The target is the ribonuclease VapC.

Target sequence: MYLLDTNVISELRKPQADANVVSWAKSVIAPRLYISAITLKELETGVLRMERRDPAQGKLLRSWLTRHVMPAFEARILPVDAAVALRCASLHVPDQANQSDALIAATALVHGLTVVTRNVGDFQSSGVALINPWEQ

Starting binder sequence: MSERERDLREAEELAELARLIVERGTEDNIADLYALLGEISEKVELTEEQMEAIRKFLEKYGEKAFETAEDMIALFGGDPEELRAMKRLAEKVR

A model of the two together, with the target as the first chain:
């Protein structure tokens, strides 16, 4: 079971997406793919920023989010609930971590998921299982 | 603004995006643009100028954009009618 970071989902939108990332995604059954509510927030934030900066490009990015991402993950968007919040707190002590990364890692730890990301270094200290599909 | 007027404006906006993408050579959103062009082309008749812009876009990016859309539907699910509308657009502007 896999928890996809924002950079994996953003890569798979690209027409020249990394061949290793595409091959990895095709090797996994869609029901085993999850995202955090934090990842959804990051995607929506990026769309909103693009809509303000360049409304025409924002329209295209909005279409991608609503036509592809949301339907794909409809029942597999994991919330930040009390269990995730408590686990996330443990990742900030003794050393404070990036808040978004800590919440994603905590989500994966609570649910027993492997985090899929380009930036494995951002998650190393959490002890979560990691895959970098760019380096397969 | 009426629904028809909105659709006519969207068709012109998407055709302008097609011109810009061809001019700049960027590939970031080509699959999404192709899908939206396919959808809007089913709602309104395209002008000759709009069809020319779309033809140039499809000549440069059509194969790659279609493959990307296929991959997204295969990986994430989605409505395969999107792909069929894209093919019908390609025939319309040929």
């Amino acid at each position: 079971m896999y928890l996809l970071d924002t950079n994996v989902i953003s890569e798979l939108r690209k027409p020249q997406a990394d061949a290793n990332v595409v091959s990895w995604a095709k090797s996994v059954i869609a029901p085993r793919l999850y995202i955090s509510a934090i990842t959804l927030k990051e995607l929506e934030t990026g769309v909103l920023r693009m809509e303000r900066r360049d409304p025409a490009q924002g329209k295209l990015l909005r279409s991608w989010l609503t036509r592809h991402v949301m339907p794909a993950f409809e029942a597999r968007i994991l919330p930040v609930d009390a269990a995730v919040a408590l686990r996330c707190a443990s990742l900030h002590v003794p050393d404070q971590a990036n808040q978004s990364d800590a919440l994603i890692a905590a989500t994966a730890l609570v649910h027993g998921l492997t985090v899929v990301t380009r930036n494995v270094g951002d998650f190393q200290s959490s002890g979560v299982a990691l895959i970098n599909p760019w380096e397969q | 603004m009426s629904e028809r007027e909105r659709d006519l404006r969207e068709a012109e906006e998407l055709a302008e995006l097609a011109r810009l993408i061809v001019e700049r050579g960027t590939e970031d959103n080509i699959a999404d643009l192709y899908a939206l062009l396919g959808e809007i082309s089913e709602k309104v008749e395209l002008t000759e100028e709009q069809m020319e812009a779309i033809r140039k876009f499809l000549e440069k990016y059509g194969e790659k954009a279609f493959e990307t859309a296929e991959d997204m539907i295969a990986l994430f699910g989605g409505d395969p009618e999107e792909l069929r509308a894209m093919k019908r657009l390609a025939e319309k502007v040929r």

Every structure and binding outcome here is a prediction drawn from a modeled interface, not a measurement.

## Step 1: Glu10Arg and Leu75Asp

The starting binder is the first reference. Its Glu10, in helix 1, forms a salt bridge with target Lys59, and its Leu75, in helix 3, rests against target Ala25 and Lys26. Do Glu10Arg and Leu75Asp improve complementarity at the modeled interface?

Result: No, predicted binding worsens greatly, and both mutations are dropped. The variant cannot be reliably placed on the target. Arginine may repel target Lys59 and aspartate may spoil a nonpolar contact, but their effects are not separated.

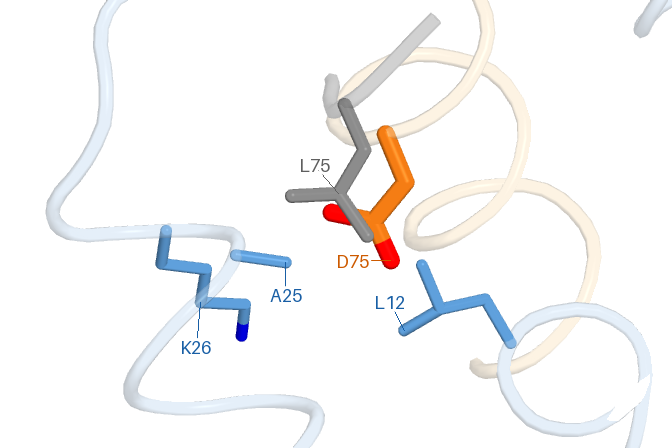
Leu75Asp is overlaid on the reference pose near target Leu12, Ala25 and Lys26, with the old side chain gray, the new one orange and target residues blue. Dashes in these pictures mark polar contacts in a single prediction; a bond that most other predictions lack is treated as absent in the text.

## Step 2: Glu13Ile and Glu39Phe

Binder Glu13, in helix 1, grazes target Lys59, while binder Glu39, in helix 2, forms a salt bridge with target Arg67. Is the Glu13Ile and Glu39Phe variant predicted to outperform the reference at binding?

Result: No, it underperforms by a wide margin, and the reference stays. No dependable bound arrangement emerges. Removing two acidic groups beside positive target residues is a plausible cause.

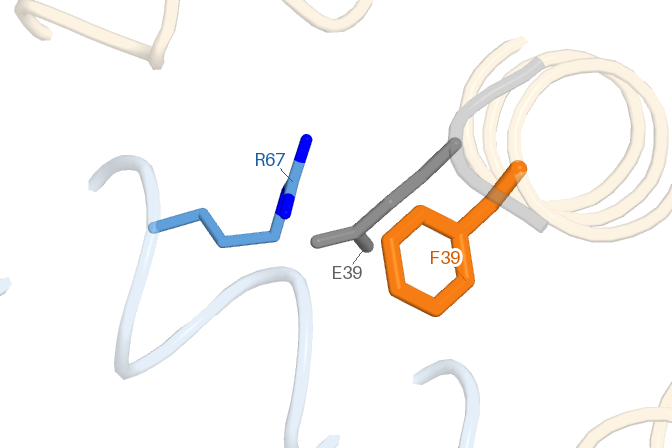
Glu39Phe is overlaid on the reference pose beside target Arg67.

## Step 3: Glu13Val

Imagine a binder that differs from the reference only by Glu13Val, which replaces the glutamate at the edge of target Lys59. How would its predicted affinity compare?

Result: Predicted affinity is much lower, so Glu13 stays. The variant's placement is uncertain, and so slight an original contact hardly explains the loss. Charge attraction may matter, or valine may suit the helix poorly.

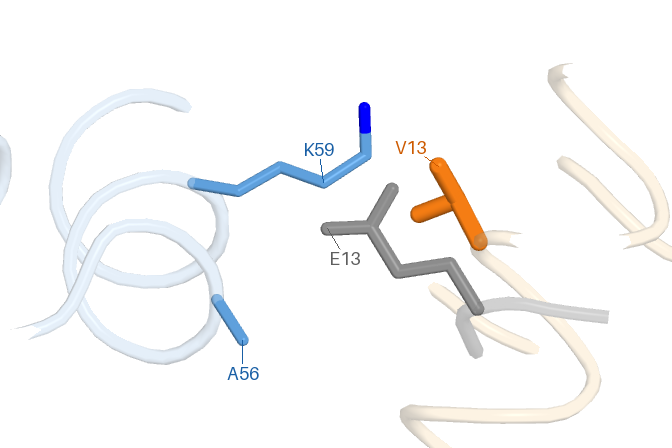
Glu13Val is overlaid on the reference pose near target Ala56 and Lys59.

## Step 4: Asp32Ile

Binder Asp32, in helix 2, lies against target Leu60 and Trp64. Would Asp32Ile be expected to mature affinity?

Result: Yes, predicted affinity rises greatly, and this variant becomes the reference. Ile32 keeps both contacts and also reaches target Arg13. Burying a carboxylate against leucine and tryptophan costs it favorable contact with water, so a hydrocarbon side chain probably suits this patch much better.

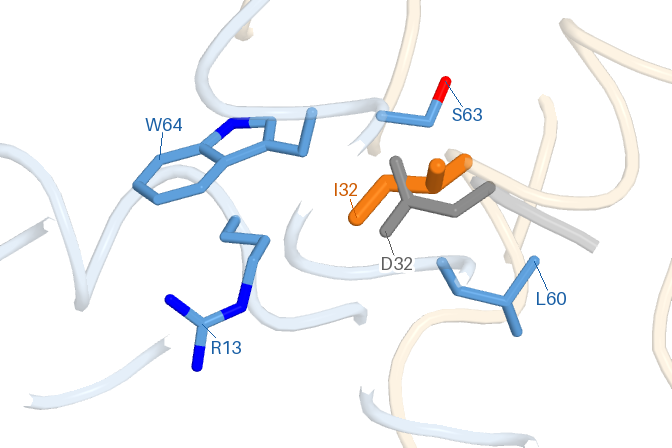
Asp32Ile is shown with target Arg13, Leu60, Ser63 and Trp64.

## Step 5: Leu17Ile

Binder Leu17, in helix 1, touches target Ala56, Lys59 and Leu60. Is Leu17Ile likely to strengthen predicted binding?

Result: No, it is predicted to weaken binding sharply, and the reference is unchanged. With no trustworthy model of the complex, contacts cannot explain why. Isoleucine branches closer to the backbone than leucine, which may disturb packing in this particular sequence.

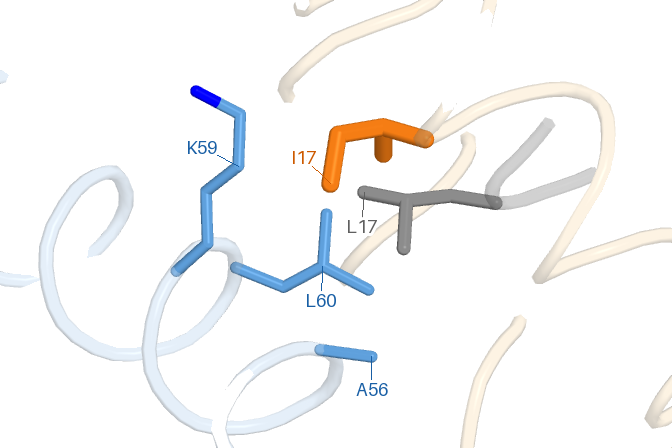
Leu17Ile is overlaid on the reference pose near target Ala56, Lys59 and Leu60.

## Step 6: Ala35Phe and Leu75Ile

Binder Ala35, in helix 2, makes no consistent contact with the target, and binder Leu75 now touches target Ala25. Do Ala35Phe and Leu75Ile improve complementarity at the modeled interface?

Result: Yes, predicted binding improves greatly, and both enter the reference. Phe35 reaches target His68, and Ile75 fits against target Leu12, Ala25 and Lys26. Binder Asp71 also gains packing against target Lys26. Broader nonpolar contact probably helps, although neither mutation can be credited alone.

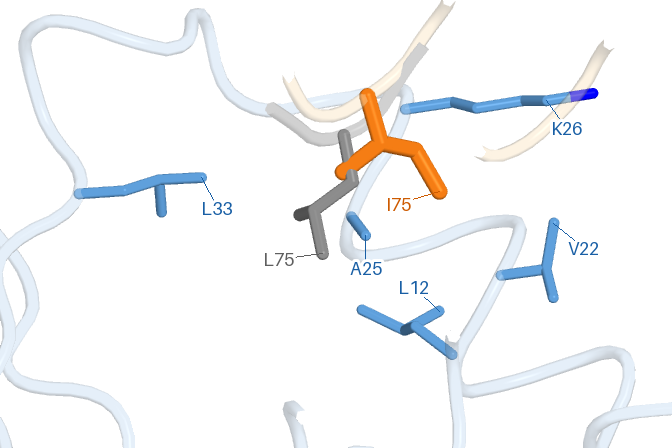
Leu75Ile is shown with target Leu12, Val22, Ala25 and Lys26.

## Step 7: Glu39Asp and Glu82Arg

Binder Glu39 pairs with target Arg67, and binder Glu82, in helix 4, brushes target His68. Is the Glu39Asp and Glu82Arg variant predicted to outperform the reference at binding?

Result: No, they perform alike, and neither mutation is kept. Asp39 preserves the salt bridge. Arg82 hydrogen-bonds to target His68 but brings positive charge near target Arg67, so its gain and cost may cancel.

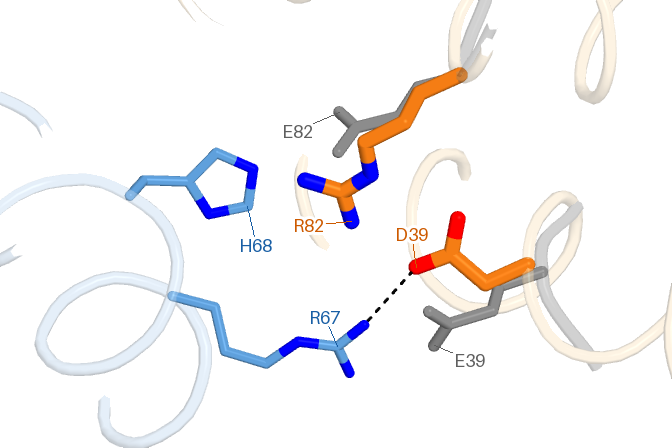
Glu39Asp and Glu82Arg are shown with target Arg67 and His68.

## Step 8: Thr68Trp

Binder Thr68, in helix 3, sits against target Pro15. Imagine a version of the reference whose only change is Thr68Trp. How would its predicted affinity compare?

Result: Computed affinity is far lower, so Thr68 stays. Trp68 contacts target Arg13, Lys14 and Pro15 and hydrogen-bonds to the target backbone at Leu12, Arg13 and Lys14. These added contacts do not explain the loss, though the bulky ring may crowd the target's loop.

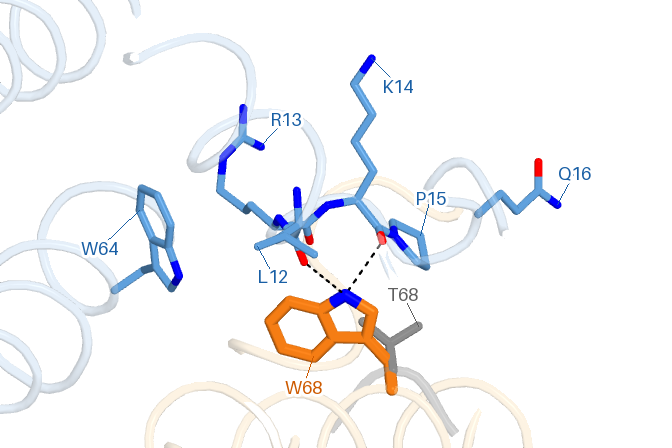
Thr68Trp is shown with target Leu12 through Gln16 and Trp64.

## Step 9: Asp28Gln and Leu33His

Binder Asp28, in a loop, forms a salt bridge with target Arg13 and touches target Lys14. Binder Leu33, in helix 2, meets target Leu60. Would Asp28Gln with Leu33His be expected to mature affinity?

Result: No, the pair erodes predicted affinity and is dropped. Gln28 only skims target Arg13, Lys14 and Pro15, while His33 still meets target Leu60. The lost salt bridge, a more polar neighbor for that leucine, or both could be responsible.

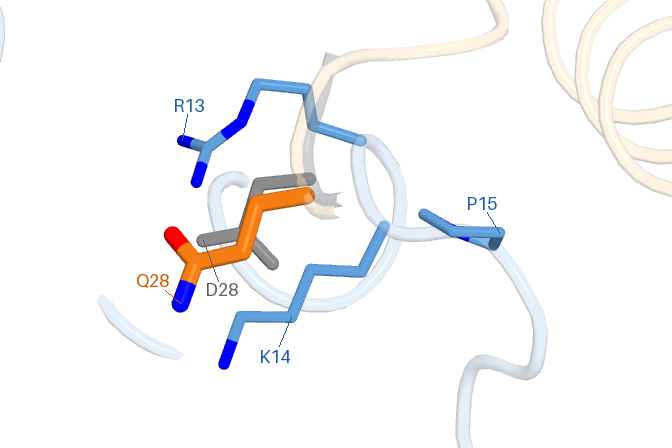
Asp28Gln is shown with target Arg13, Lys14 and Pro15.

## Step 10: Leu36Tyr and Glu39Tyr

In binder helix 2, Leu36 rests against target Ser63 and Glu39 pairs with target Arg67. Are Leu36Tyr and Glu39Tyr likely to strengthen predicted binding?

Result: No, they are predicted to weaken it, and the reference stays. Tyr36 still touches target Ser63, while Tyr39 lies against target Arg67 without a salt bridge. Aromatic contact may be a poor substitute for the charge pair, though bulk at position 36 could also contribute.

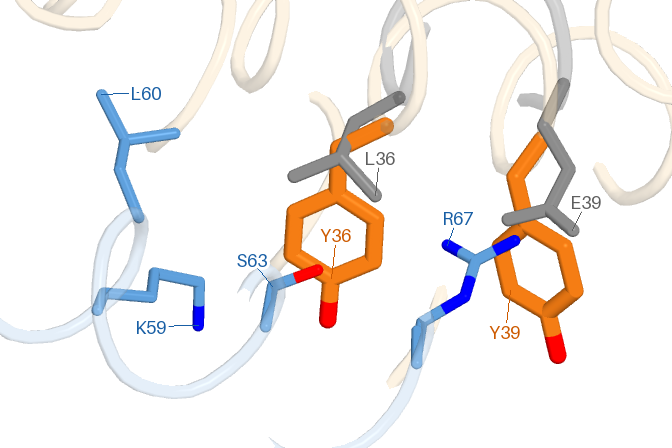
Leu36Tyr and Glu39Tyr are shown with target Lys59, Leu60, Ser63 and Arg67.

## Step 11: Asn29Asp and Glu39Lys

Binder Asn29, in the loop before helix 2, hydrogen-bonds to target Arg13 and Gln57 and touches target Leu60. Binder Glu39 pairs with target Arg67. Do Asn29Asp and Glu39Lys improve complementarity at the modeled interface?

Result: No, predicted binding worsens greatly, and both are discarded. Asp29 forms a salt bridge with target Arg13 and still touches Leu60, but loses the bond to Gln57. Lys39 puts positive charge beside target Arg67, and binder Glu10 loses its salt bridge with target Lys59. Repulsion and lost polar contacts probably outweigh the new pairing.

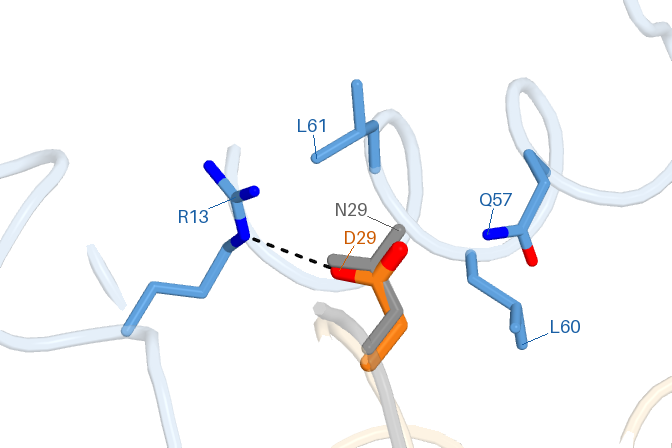
Asn29Asp is shown with target Arg13, Gln57, Leu60 and Leu61.

## Step 12: Glu10Asp and Asp28Trp

Binder Glu10 pairs with target Lys59, and binder Asp28 pairs with target Arg13 while touching target Lys14. Is the Glu10Asp and Asp28Trp variant predicted to outperform the reference at binding?

Result: No, it underperforms badly and is set aside. Asp10 makes no lasting contact, perhaps because it is too short. Trp28 makes a backbone hydrogen bond with target Arg13 and touches target Met50, which apparently does not make up for the lost salt bridges.

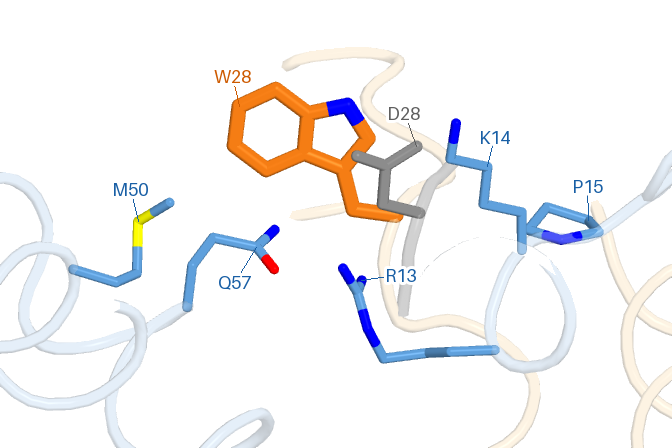
Asp28Trp is shown with target Arg13, Lys14, Pro15, Met50 and Gln57.

## Step 13: Ile75Glu

Binder Ile75 nestles among target Leu12, Ala25 and Lys26. Imagine a binder that differs from the reference only by Ile75Glu. How would its predicted affinity compare?

Result: Predicted affinity is far lower, so Ile75 stays. Glu75 keeps only the contact with target Ala25, and binder Asp71 loses its packing against target Lys26. Despite the nearby lysine, this site seems to favor nonpolar surface over negative charge, consistent with the aspartate in step 1.

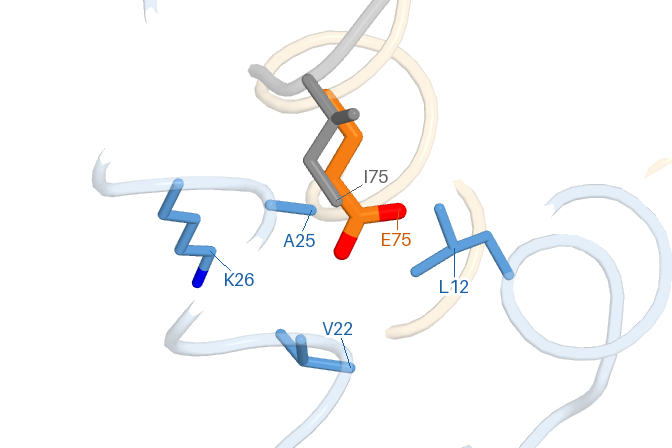
Ile75Glu is shown with target Leu12, Val22, Ala25 and Lys26.

## Step 14: Leu17Ile and Thr26Asp

Binder Leu17 touches target Ala56, Lys59 and Leu60, and binder Thr26, in a loop, hydrogen-bonds to target Gln57. Would Leu17Ile with Thr26Asp be expected to mature affinity?

Result: Yes, predicted affinity improves, and both join the reference. Ile17 keeps the same partners, while Asp26 gives up the hydrogen bond and sits near the similarly charged target Asp54. These contacts do not explain the gain. Leu17Ile alone fares very poorly in step 5, so its effect may depend on the surrounding sequence.

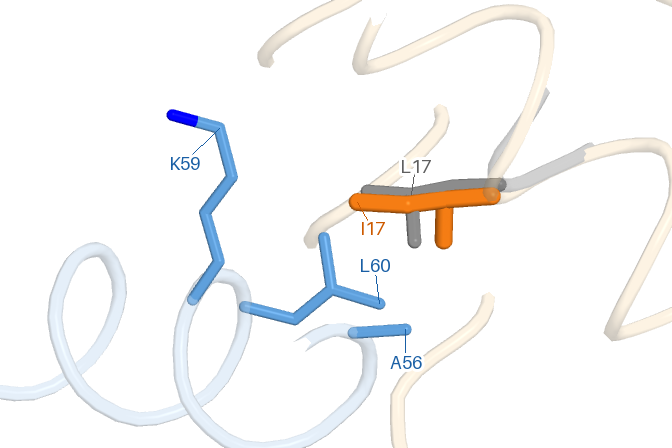
Leu17Ile is shown with target Ala56, Lys59 and Leu60.

## Step 15: Glu10Met and Leu36Glu

Binder Glu10 forms a salt bridge with target Lys59, and binder Leu36 touches target Ser63. Are Glu10Met and Leu36Glu likely to strengthen predicted binding?

Result: No, they are predicted to be roughly neutral and are not kept. Met10 touches target Lys59 without a charge pair. Glu36 contacts and hydrogen-bonds to target Ser63, and both it and binder Glu82 form salt bridges with target Arg67. These gains may offset the loss at position 10.

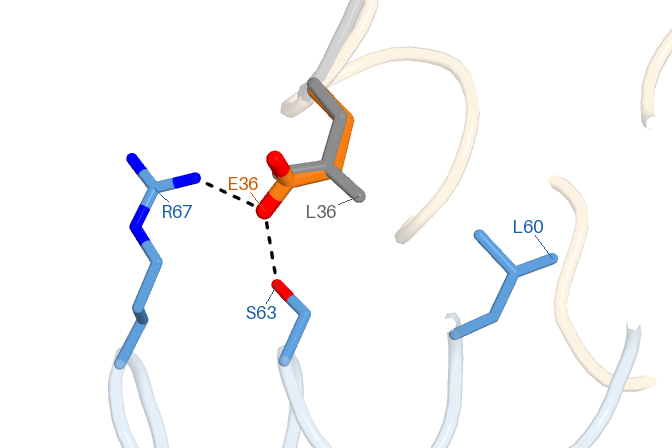
Leu36Glu is shown with target Leu60, Ser63 and Arg67.

## Step 16: Ile75Tyr

Binder Ile75 contacts target Leu12, Ala25 and Lys26. Does Ile75Tyr improve complementarity at the modeled interface?

Result: No, predicted binding is about the same, and Ile75 remains. Tyr75 keeps those partners and adds target Val22, while binder Asp28 gains a hydrogen bond to target Gln16. The site appears to accept a larger, mostly nonpolar side chain without rewarding it.

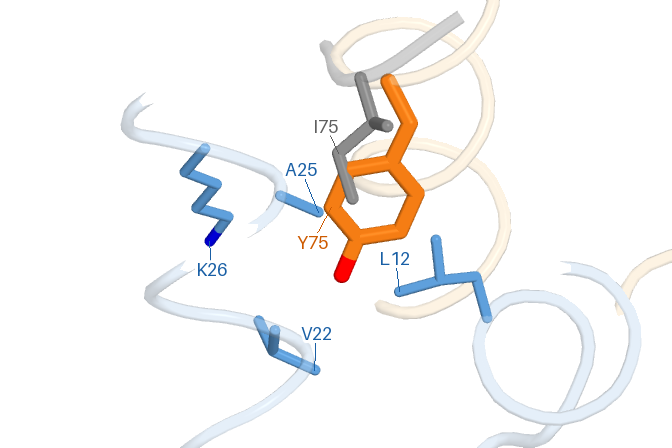
Ile75Tyr is shown with target Leu12, Val22, Ala25 and Lys26.

## Step 17: Asp26Thr and Phe35Leu

Binder Asp26 lies near target Asp54, and binder Phe35 leans on target His68. Is the Asp26Thr and Phe35Leu variant predicted to outperform the reference at binding?

Result: No, they perform alike, and the reference stays. Thr26 grazes target Gln57, and Leu35 still meets target His68. Binder Lys64 gains contact with target Gln16, while binder Arg24 loses its salt bridge with target Asp54. These shifts may balance, and position 35 may not need an aromatic ring.

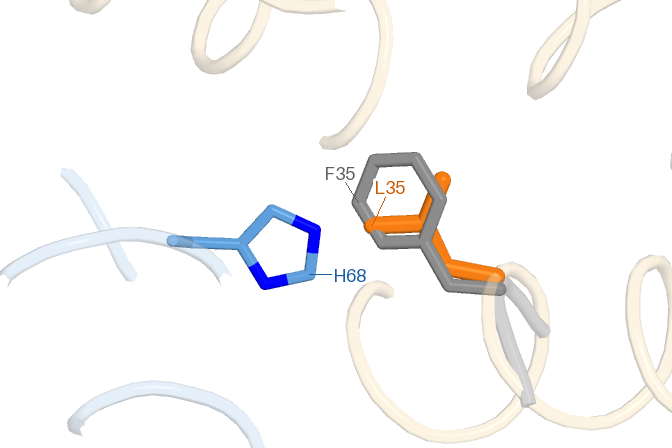
Phe35Leu is shown with target His68.

## Step 18: Phe35Met and Glu63Arg

Binder Phe35 touches target His68, while binder Glu63, in helix 3, has no regular target partner. Imagine the reference changed only by Phe35Met and Glu63Arg. How would its predicted affinity compare?

Result: Predicted affinity is comparable, and neither mutation is adopted. Met35 maintains contact with target His68, and Arg63 also lacks a regular partner. Position 35 again seems tolerant of different hydrophobic shapes.

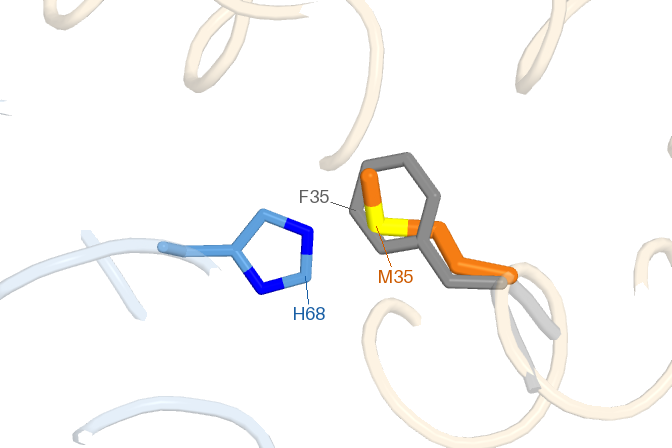
Phe35Met is shown with target His68.

## The overall best design

The reference from step 14 is the best design. It carries Leu17Ile, Thr26Asp, Asp32Ile, Ala35Phe and Leu75Ile, has a confidently modeled interface, and is predicted to bind far better than the starting binder.

Final sequence: MSERERDLREAEELAEIARLIVERGDEDNIAILYFLLGEISEKVELTEEQMEAIRKFLEKYGEKAFETAEDMIAIFGGDPEELRAMKRLAEKVR

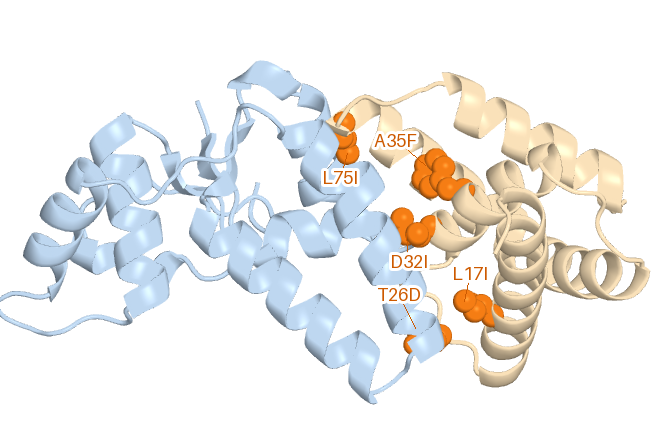
The whole final complex shows the target in pale blue and the binder in pale orange, with side chains that differ from the start as orange spheres.

## What the predictions favor

The predictions favor hydrophobic side chains on binder helices 2 and 3. The clearest case is Ile32 against target Leu60 and Trp64. Binder position 75 suits isoleucine or tyrosine against target Leu12, Ala25 and Lys26, and position 35 accepts phenylalanine, leucine or methionine against target His68. Binder Ile17, Leu33 and Phe76 add nonpolar contact, although the choice at 17 appears to depend on context and Phe76 is never varied.

Around these contacts, the predictions favor acidic binder residues facing the target's positive charges: Glu10 and Glu13 near target Lys59, Asp28 near target Arg13 and Lys14, and glutamate or aspartate at 39 near target Arg67. Binder Asn29 supplies hydrogen bonds to target Arg13 and Gln57. Most of this evidence comes from paired mutations, so individual contributions are less certain.

The changes to avoid in the binder, according to the predictions, are an acidic residue at 32 or 75, tryptophan at 68, valine at 13, and combinations that remove the negative charge at 28 or 39.